Designing a minibinder against a putative Xre family DNA-binding protein

The target is a putative Xre family DNA-binding protein from Actinomycetes, possibly a single domain of it.

Target sequence: MVSSDGRTNPMSRNVLRGFDKDAFAAARKAARMSRGDVARLADTTAATIRNWEIGAVSPQIDFLARATKALNIQVGDVVVTDPEQRFLSDYRCLVGLTQPQLGKVCGLTTTTITRIERGEIALTDKIQTALAEALGISGEQVNRAYLKAKRRPPGTPA

Starting binder, 69 residues: MSLLDLLEAEMRRLFEEYKDSPDPKKSAIVGKIFFDFFKGFMKARLGKDPEKAKRIALKYLRKMEKVIQ

Predicted structure:
């Protein structure tokens, strides 16, 4: 990815914190589904599912949402974060949405969602209300998560 | 519906399948694993600690799988 000033952004927009690889693998086995079965239903590859389960990569949230749906479990069953430490992106991942998908739900551009999640633009009352509704949390929770990201240590992805 | 329900059902299935092994030593081990699982798992669920319940289920599923292989 290249920013507007030409710099490459090595941090992916698809930061997923708290993926529980062992719980995911156990759920798949208990459902008696192969990695290939999950991959087919999630529109990905068996190699991708393997890489999730060995901890080589964190899932992209849209693929994880499809995989958990195929297993008849919730994203929150296999994604663990401390509610006191959540950024807005963590709440978005818990409802299984990418940034563009959340933007569509809120009537906001993907760029606006990205910048809000990073604390780079103001959390207006209108945006706060839209996010609270979309994420199924209170406006107070939205504000707290926004401020956590805005005030995060340098180099911390949001 | 939940992950905890799915993991409990799998432990029950393994217990029911292997509890009556012709090898009485294997039957006893399977029974003990299931009992220890169920006691800890239900205590964690009733205590509203789903992460602990999840860890217990994962631990005892691994133990059960090792015994039945």

The site includes an alanine-rich target helix carrying Ala23, Ala26, Ala27 and Ala30, with Ile73 and Asp77 nearby. Around these lie the target's charged Asp20, Lys21, Asp22, Lys29 and Arg32. The binder meets the site with helices 1 and 3.

All structures and binding outcomes here come from computation, not experiment. Each trial edits the reference, the best design so far, which is initially the starting binder.

1. What do L6F and E10Y do together in helix 1? Prediction: They greatly weaken binding. Phe6 trades leucine's contacts with target Ala27, Ala30 and Ala31 for Asn72 and Ile73, while Tyr10 keeps target Ala30 and adds Lys29. New polar contacts from binder Arg13 and Glu65 do not rescue the pair, and neither edit can be blamed alone.

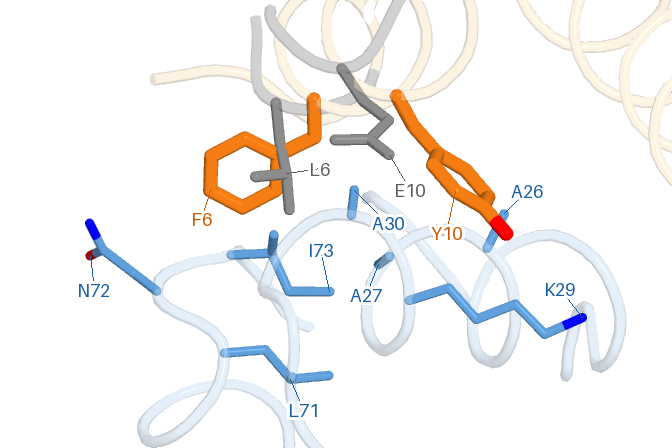
L6F and E10Y near target Ala27, Lys29, Ala30, Asn72 and Ile73, with old side chains gray, new ones orange and target residues blue. In every panel, a dashed line is a polar contact in that particular model; the text counts only contacts that most of the models share.

2. How does R55E, a charge reversal in helix 3, fare? Prediction: The variant is less likely to bind, by the model. Arg55 forms a salt bridge with target Asp20, whereas Glu55 finds no lasting partner. Placing a negative charge near that aspartate probably causes repulsion.

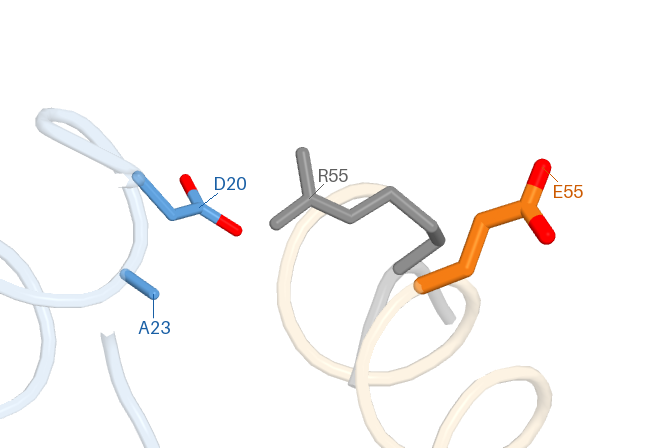
R55E beside target Asp20 and Ala23.

3. Does R62K in helix 3 make a difference? Prediction: It improves binding and is carried into the reference. Lysine keeps the positive charge on a smaller side chain. Neither residue holds a consistent target contact in this comparison, so the contacts leave the gain unexplained.

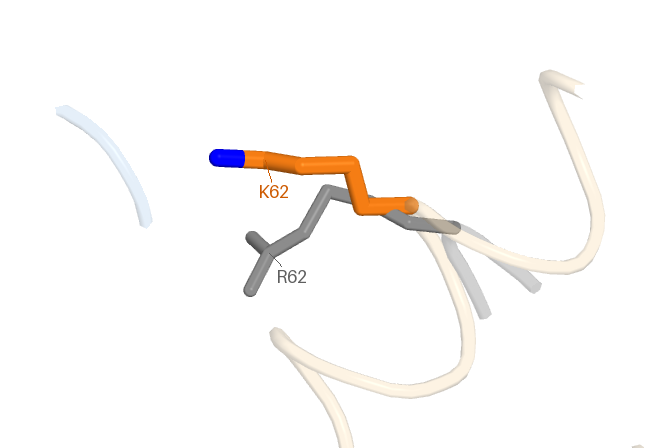
R62K, with no target residue close enough to draw.

4. What follows from combining L3F and E10Y in helix 1? Prediction: Binding is greatly strengthened, and both edits join the reference. Phe3 keeps leucine's contacts with target Ala27, Ile73 and Asp77 and also reaches Ala23. Tyr10 adds target Lys29 to the Ala30 contact. Binder Arg13 gains hydrogen bonds to the backbone of those same residues, although binder Leu6 and Leu7 lose some packing. Aromatic rings plausibly suit the shallow surface left by small alanines, but this trial cannot divide the credit.

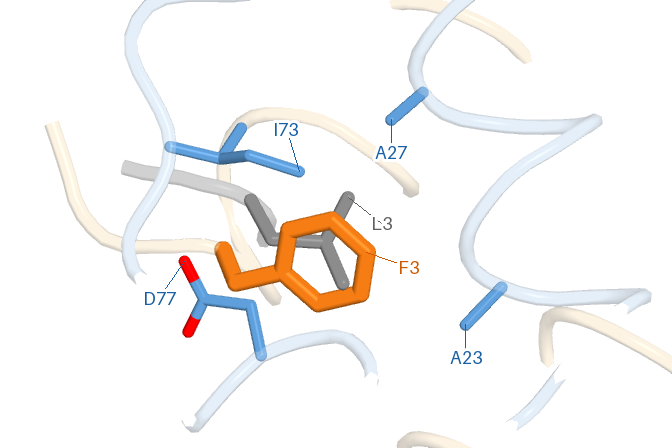
L3F among target Ala23, Ala27, Ile73 and Asp77.

5. What happens with F35A in helix 2? Prediction: Binding is essentially unchanged, so the reference keeps Phe35. Neither the ring nor the methyl group replacing it engages the target consistently, which suggests a position outside the interface.

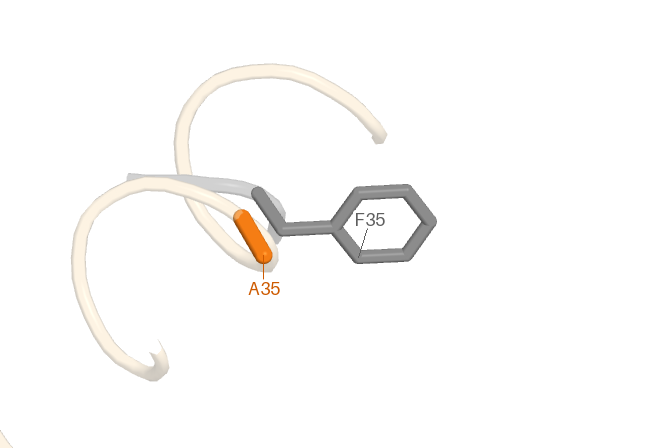
F35A, with no target residue within drawing distance.

6. How does the design respond to L61Y in helix 3? Prediction: It is far less likely to bind, by the model. Leu61 only grazes target Ala26, while Tyr61 rests against Ala26 and Lys29. The added contact does not explain the loss, though the bulky, partly polar ring may be hard to accommodate here.

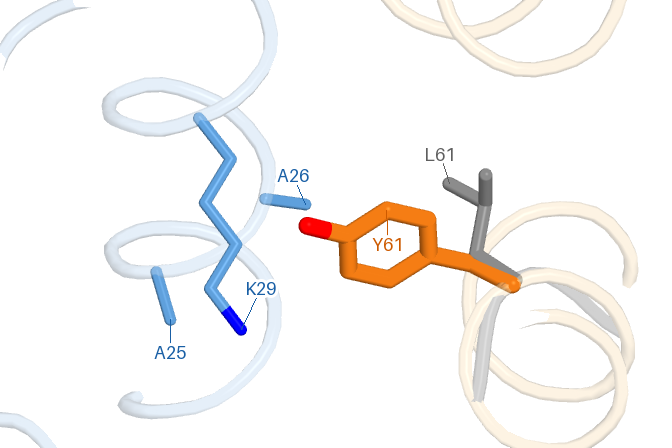
L61Y near target Ala25, Ala26 and Lys29.

7. What comes of pairing L6F with R55F? Prediction: The pair severely impairs binding. Where Leu6 meets only target Ala30, Phe6 also covers Ala27, Ala31 and Ile73. Phe55 gives up the salt bridge to target Asp20 and gains nothing steady. Crowding in helix 1, an unpartnered hydrophobic ring in helix 3, or both could be responsible.

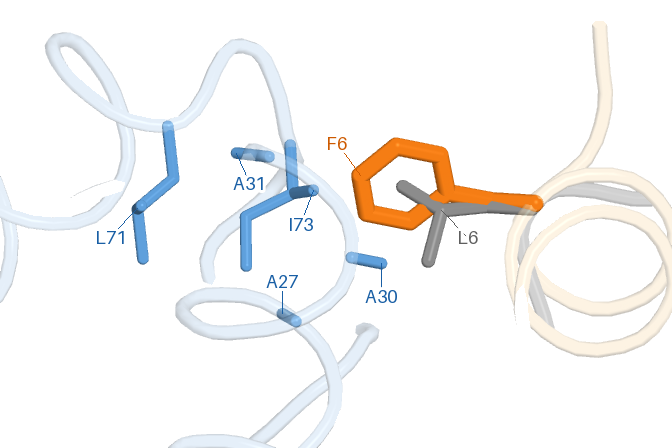
L6F beside target Ala27, Ala30, Ala31 and Ile73.

8. And L6Y with L61E? Prediction: Binding is much weaker. Tyr6 extends from target Ala30 to Ala27 and Ile73, and hydrogen-bonds to the Ala27 backbone. Glu61 swaps a glancing contact with target Ala26 for an equally faint one with Lys29. Ring bulk or a poorly paired charge may cost more than the hydrogen bond supplies.

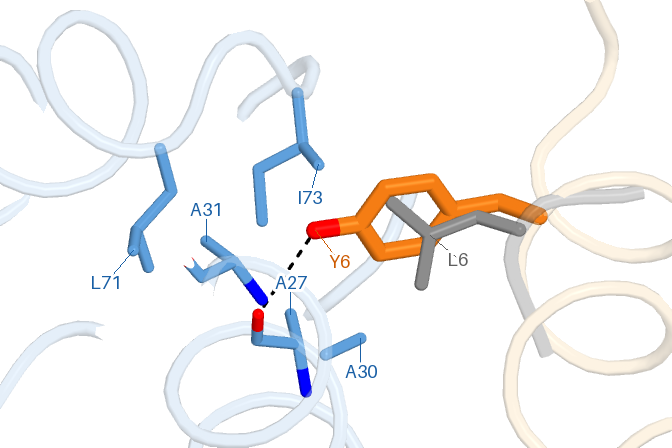
L6Y near target Ala27, Ala30, Ala31 and Ile73.

9. What is the effect of F3I alone? Prediction: This edit weakens binding. Ile3 retains target Asp77 but loses Ala23, Ala27 and Ile73, and binder Arg13 stops packing against target Ala30. Both side chains are hydrophobic, so the reach and flat face of phenylalanine seem to be what matters.

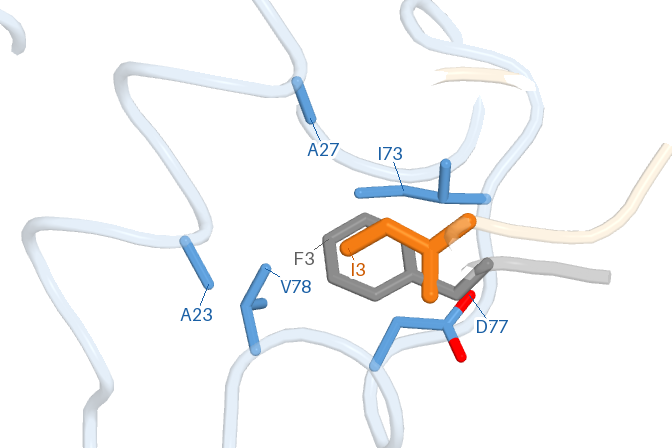
F3I among target Ala23, Ala27, Ile73 and Asp77.

10. Where do L6F in helix 1 and K54S in helix 3 lead? Prediction: By the model, the result is much less likely to bind. Phe6 adds target Ile73 to Ala30. Ser54 loses both lysine's salt bridge with target Asp20 and its hydrogen bond to the Asp77 backbone. Serine is probably too short to reach these partners, although its effect is not separated from that of Phe6.

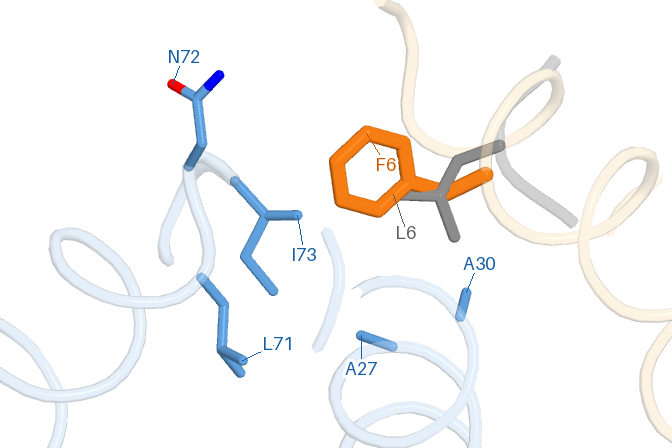
L6F beside target Ala27, Ala30, Asn72 and Ile73.

11. How do R13F in helix 1 and L58M in helix 3 perform? Prediction: Together they sharply impair binding. Phe13 stays against target Arg32 and removes a close pairing of positive charges, but cannot make arginine's hydrogen bonds to the target backbone at Lys29 and Ala30. Met58 keeps target Asp22 and Ala23 and adds Ala26. The missing hydrogen bonds are a plausible cause, though methionine may contribute.

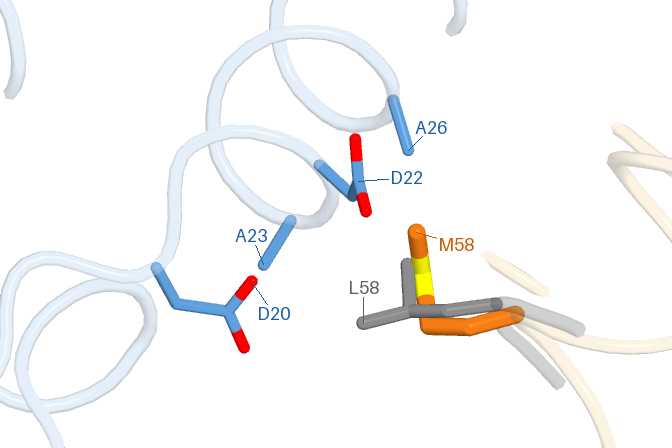
L58M near target Asp20, Asp22, Ala23 and Ala26.

12. Does R55K alter the outlook? Prediction: Binding stays about the same, and the reference retains Arg55. Lys55 remains positive but does not sustain the salt bridge to target Asp20. That bridge therefore appears dispensable, and the loss in trial 2 more likely reflects the reversed charge.

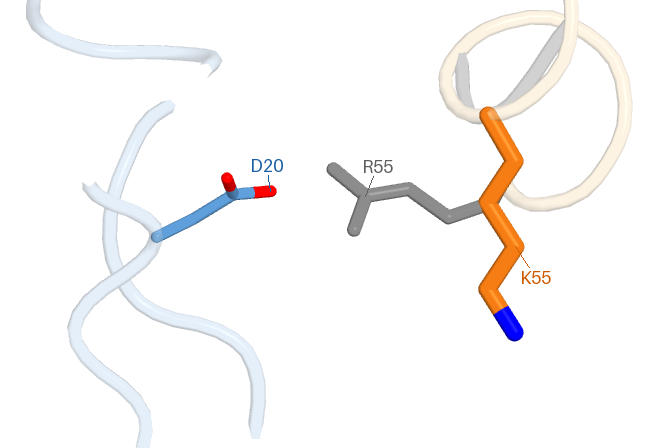
R55K beside target Asp20.

13. What results from L6I with K54R? Prediction: The pair strengthens binding and becomes part of the reference. Leu6 sits against target Ala30, whereas Ile6 merely brushes Ala30, Asn72 and Ile73. Arg54 preserves lysine's links to target Asp20 and the Asp77 backbone, while binder Leu58 loses target Asp22. Arginine's broad guanidinium group may span its partners more comfortably, but the contacts do not show which edit helps.

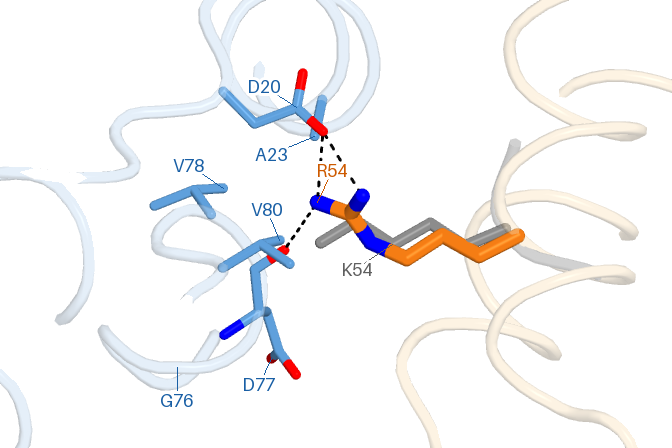
K54R among target Asp20, Ala23, Asp77 and Val80.

14. What if F3L and R54K restore the starting residues at those positions? Prediction: Binding is impaired. Leu3 holds only target Asp77, giving up Ala23, Ala27 and Ile73. Lys54 makes the same links as arginine, and binder Leu7, Arg55 and Leu58 pick up contacts. The resemblance to trial 9 suggests that losing the ring matters, without ruling out a cost from R54K.

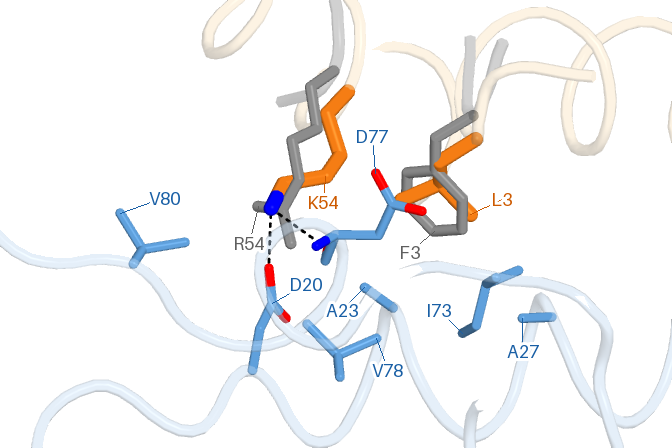
R54K and F3L near target Asp20, Ala23, Ala27, Ile73 and Asp77.

15. What do R54H and L58R do in helix 3? Prediction: They make the design far less likely to bind, by the model. In the reference, Arg54 links target Asp20 and Asp77, and Leu58 covers target Ala23. The variant cannot be placed reliably on the target, so its contacts are unknown. Histidine's shorter reach and a charge in place of hydrophobic leucine are both possible causes.

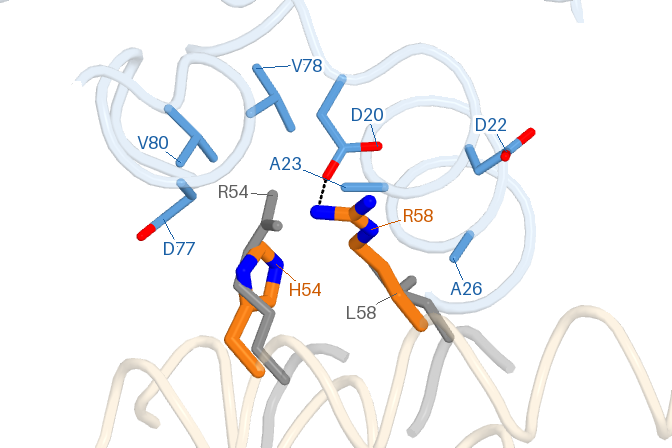
R54H and L58R with target Asp20, Asp22, Ala23 and Asp77.

16. How does L58R fare alongside E51L, also in helix 3? Prediction: Binding weakens greatly. Arg58 exchanges leucine's packing against target Ala23 for a salt bridge with Asp22. Glu51 has no lasting contact, and Leu51 only skims target Val80. The new bridge may be a poor trade for hydrophobic packing, although L58R is never tested alone.

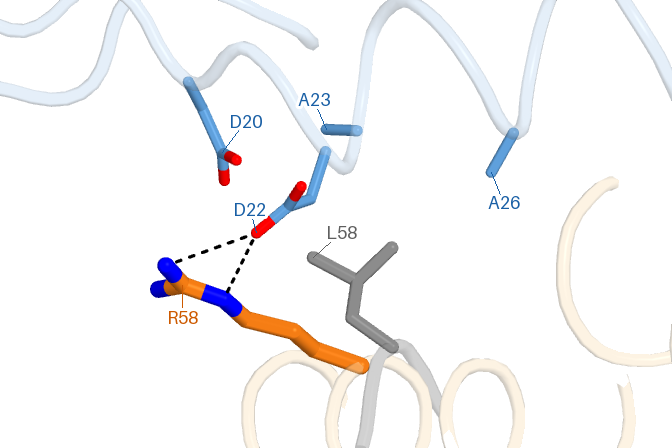
L58R beside target Asp20, Asp22, Ala23 and Ala26.

The best design overall comes from trial 13 and carries L3F, L6I, E10Y, K54R and R62K. It is predicted to bind much more strongly than the starting binder, with a confidently modelled interface.

Final sequence: MSFLDILEAYMRRLFEEYKDSPDPKKSAIVGKIFFDFFKGFMKARLGKDPEKARRIALKYLKKMEKVIQ

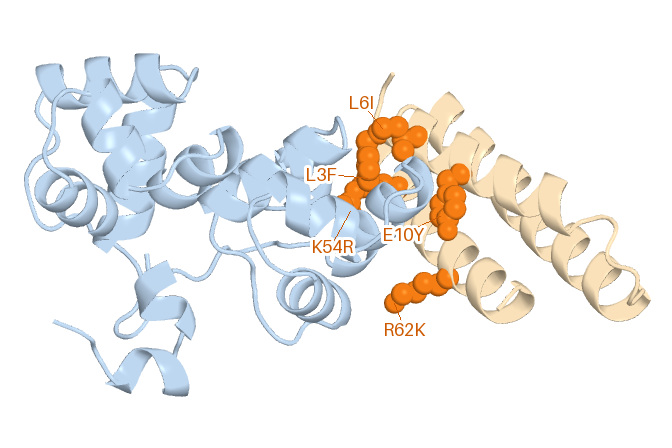
The whole final complex, with the target pale blue, the binder pale orange and side chains that differ from the start as orange spheres.

What does this target want from a binder? In helix 1, the predictions favor phenylalanine at position 3, spread across target Ala23, Ala27, Ile73 and Asp77. With it come Tyr10, lying against target Lys29 and Ala30, and Arg13, donating hydrogen bonds to their backbone, though neither is tested alone.

In helix 3, they favor a long, positive side chain at position 54 to link target Asp20 with the Asp77 backbone, and leucine at 58 over target Ala23. Lysine is preferred to arginine at 62. In the final model it forms a salt bridge with target Asp22 despite nearby Lys21, while binder Glu65 pairs with target Lys29.

Single edits argue against isoleucine at binder position 3, glutamate at 55 and tyrosine at 61. Paired edits, less conclusively, argue against aromatic rings at 6, phenylalanine at 13, serine or histidine at 54, and arginine or methionine at 58. Extra contact alone does not reliably improve predicted binding at this site.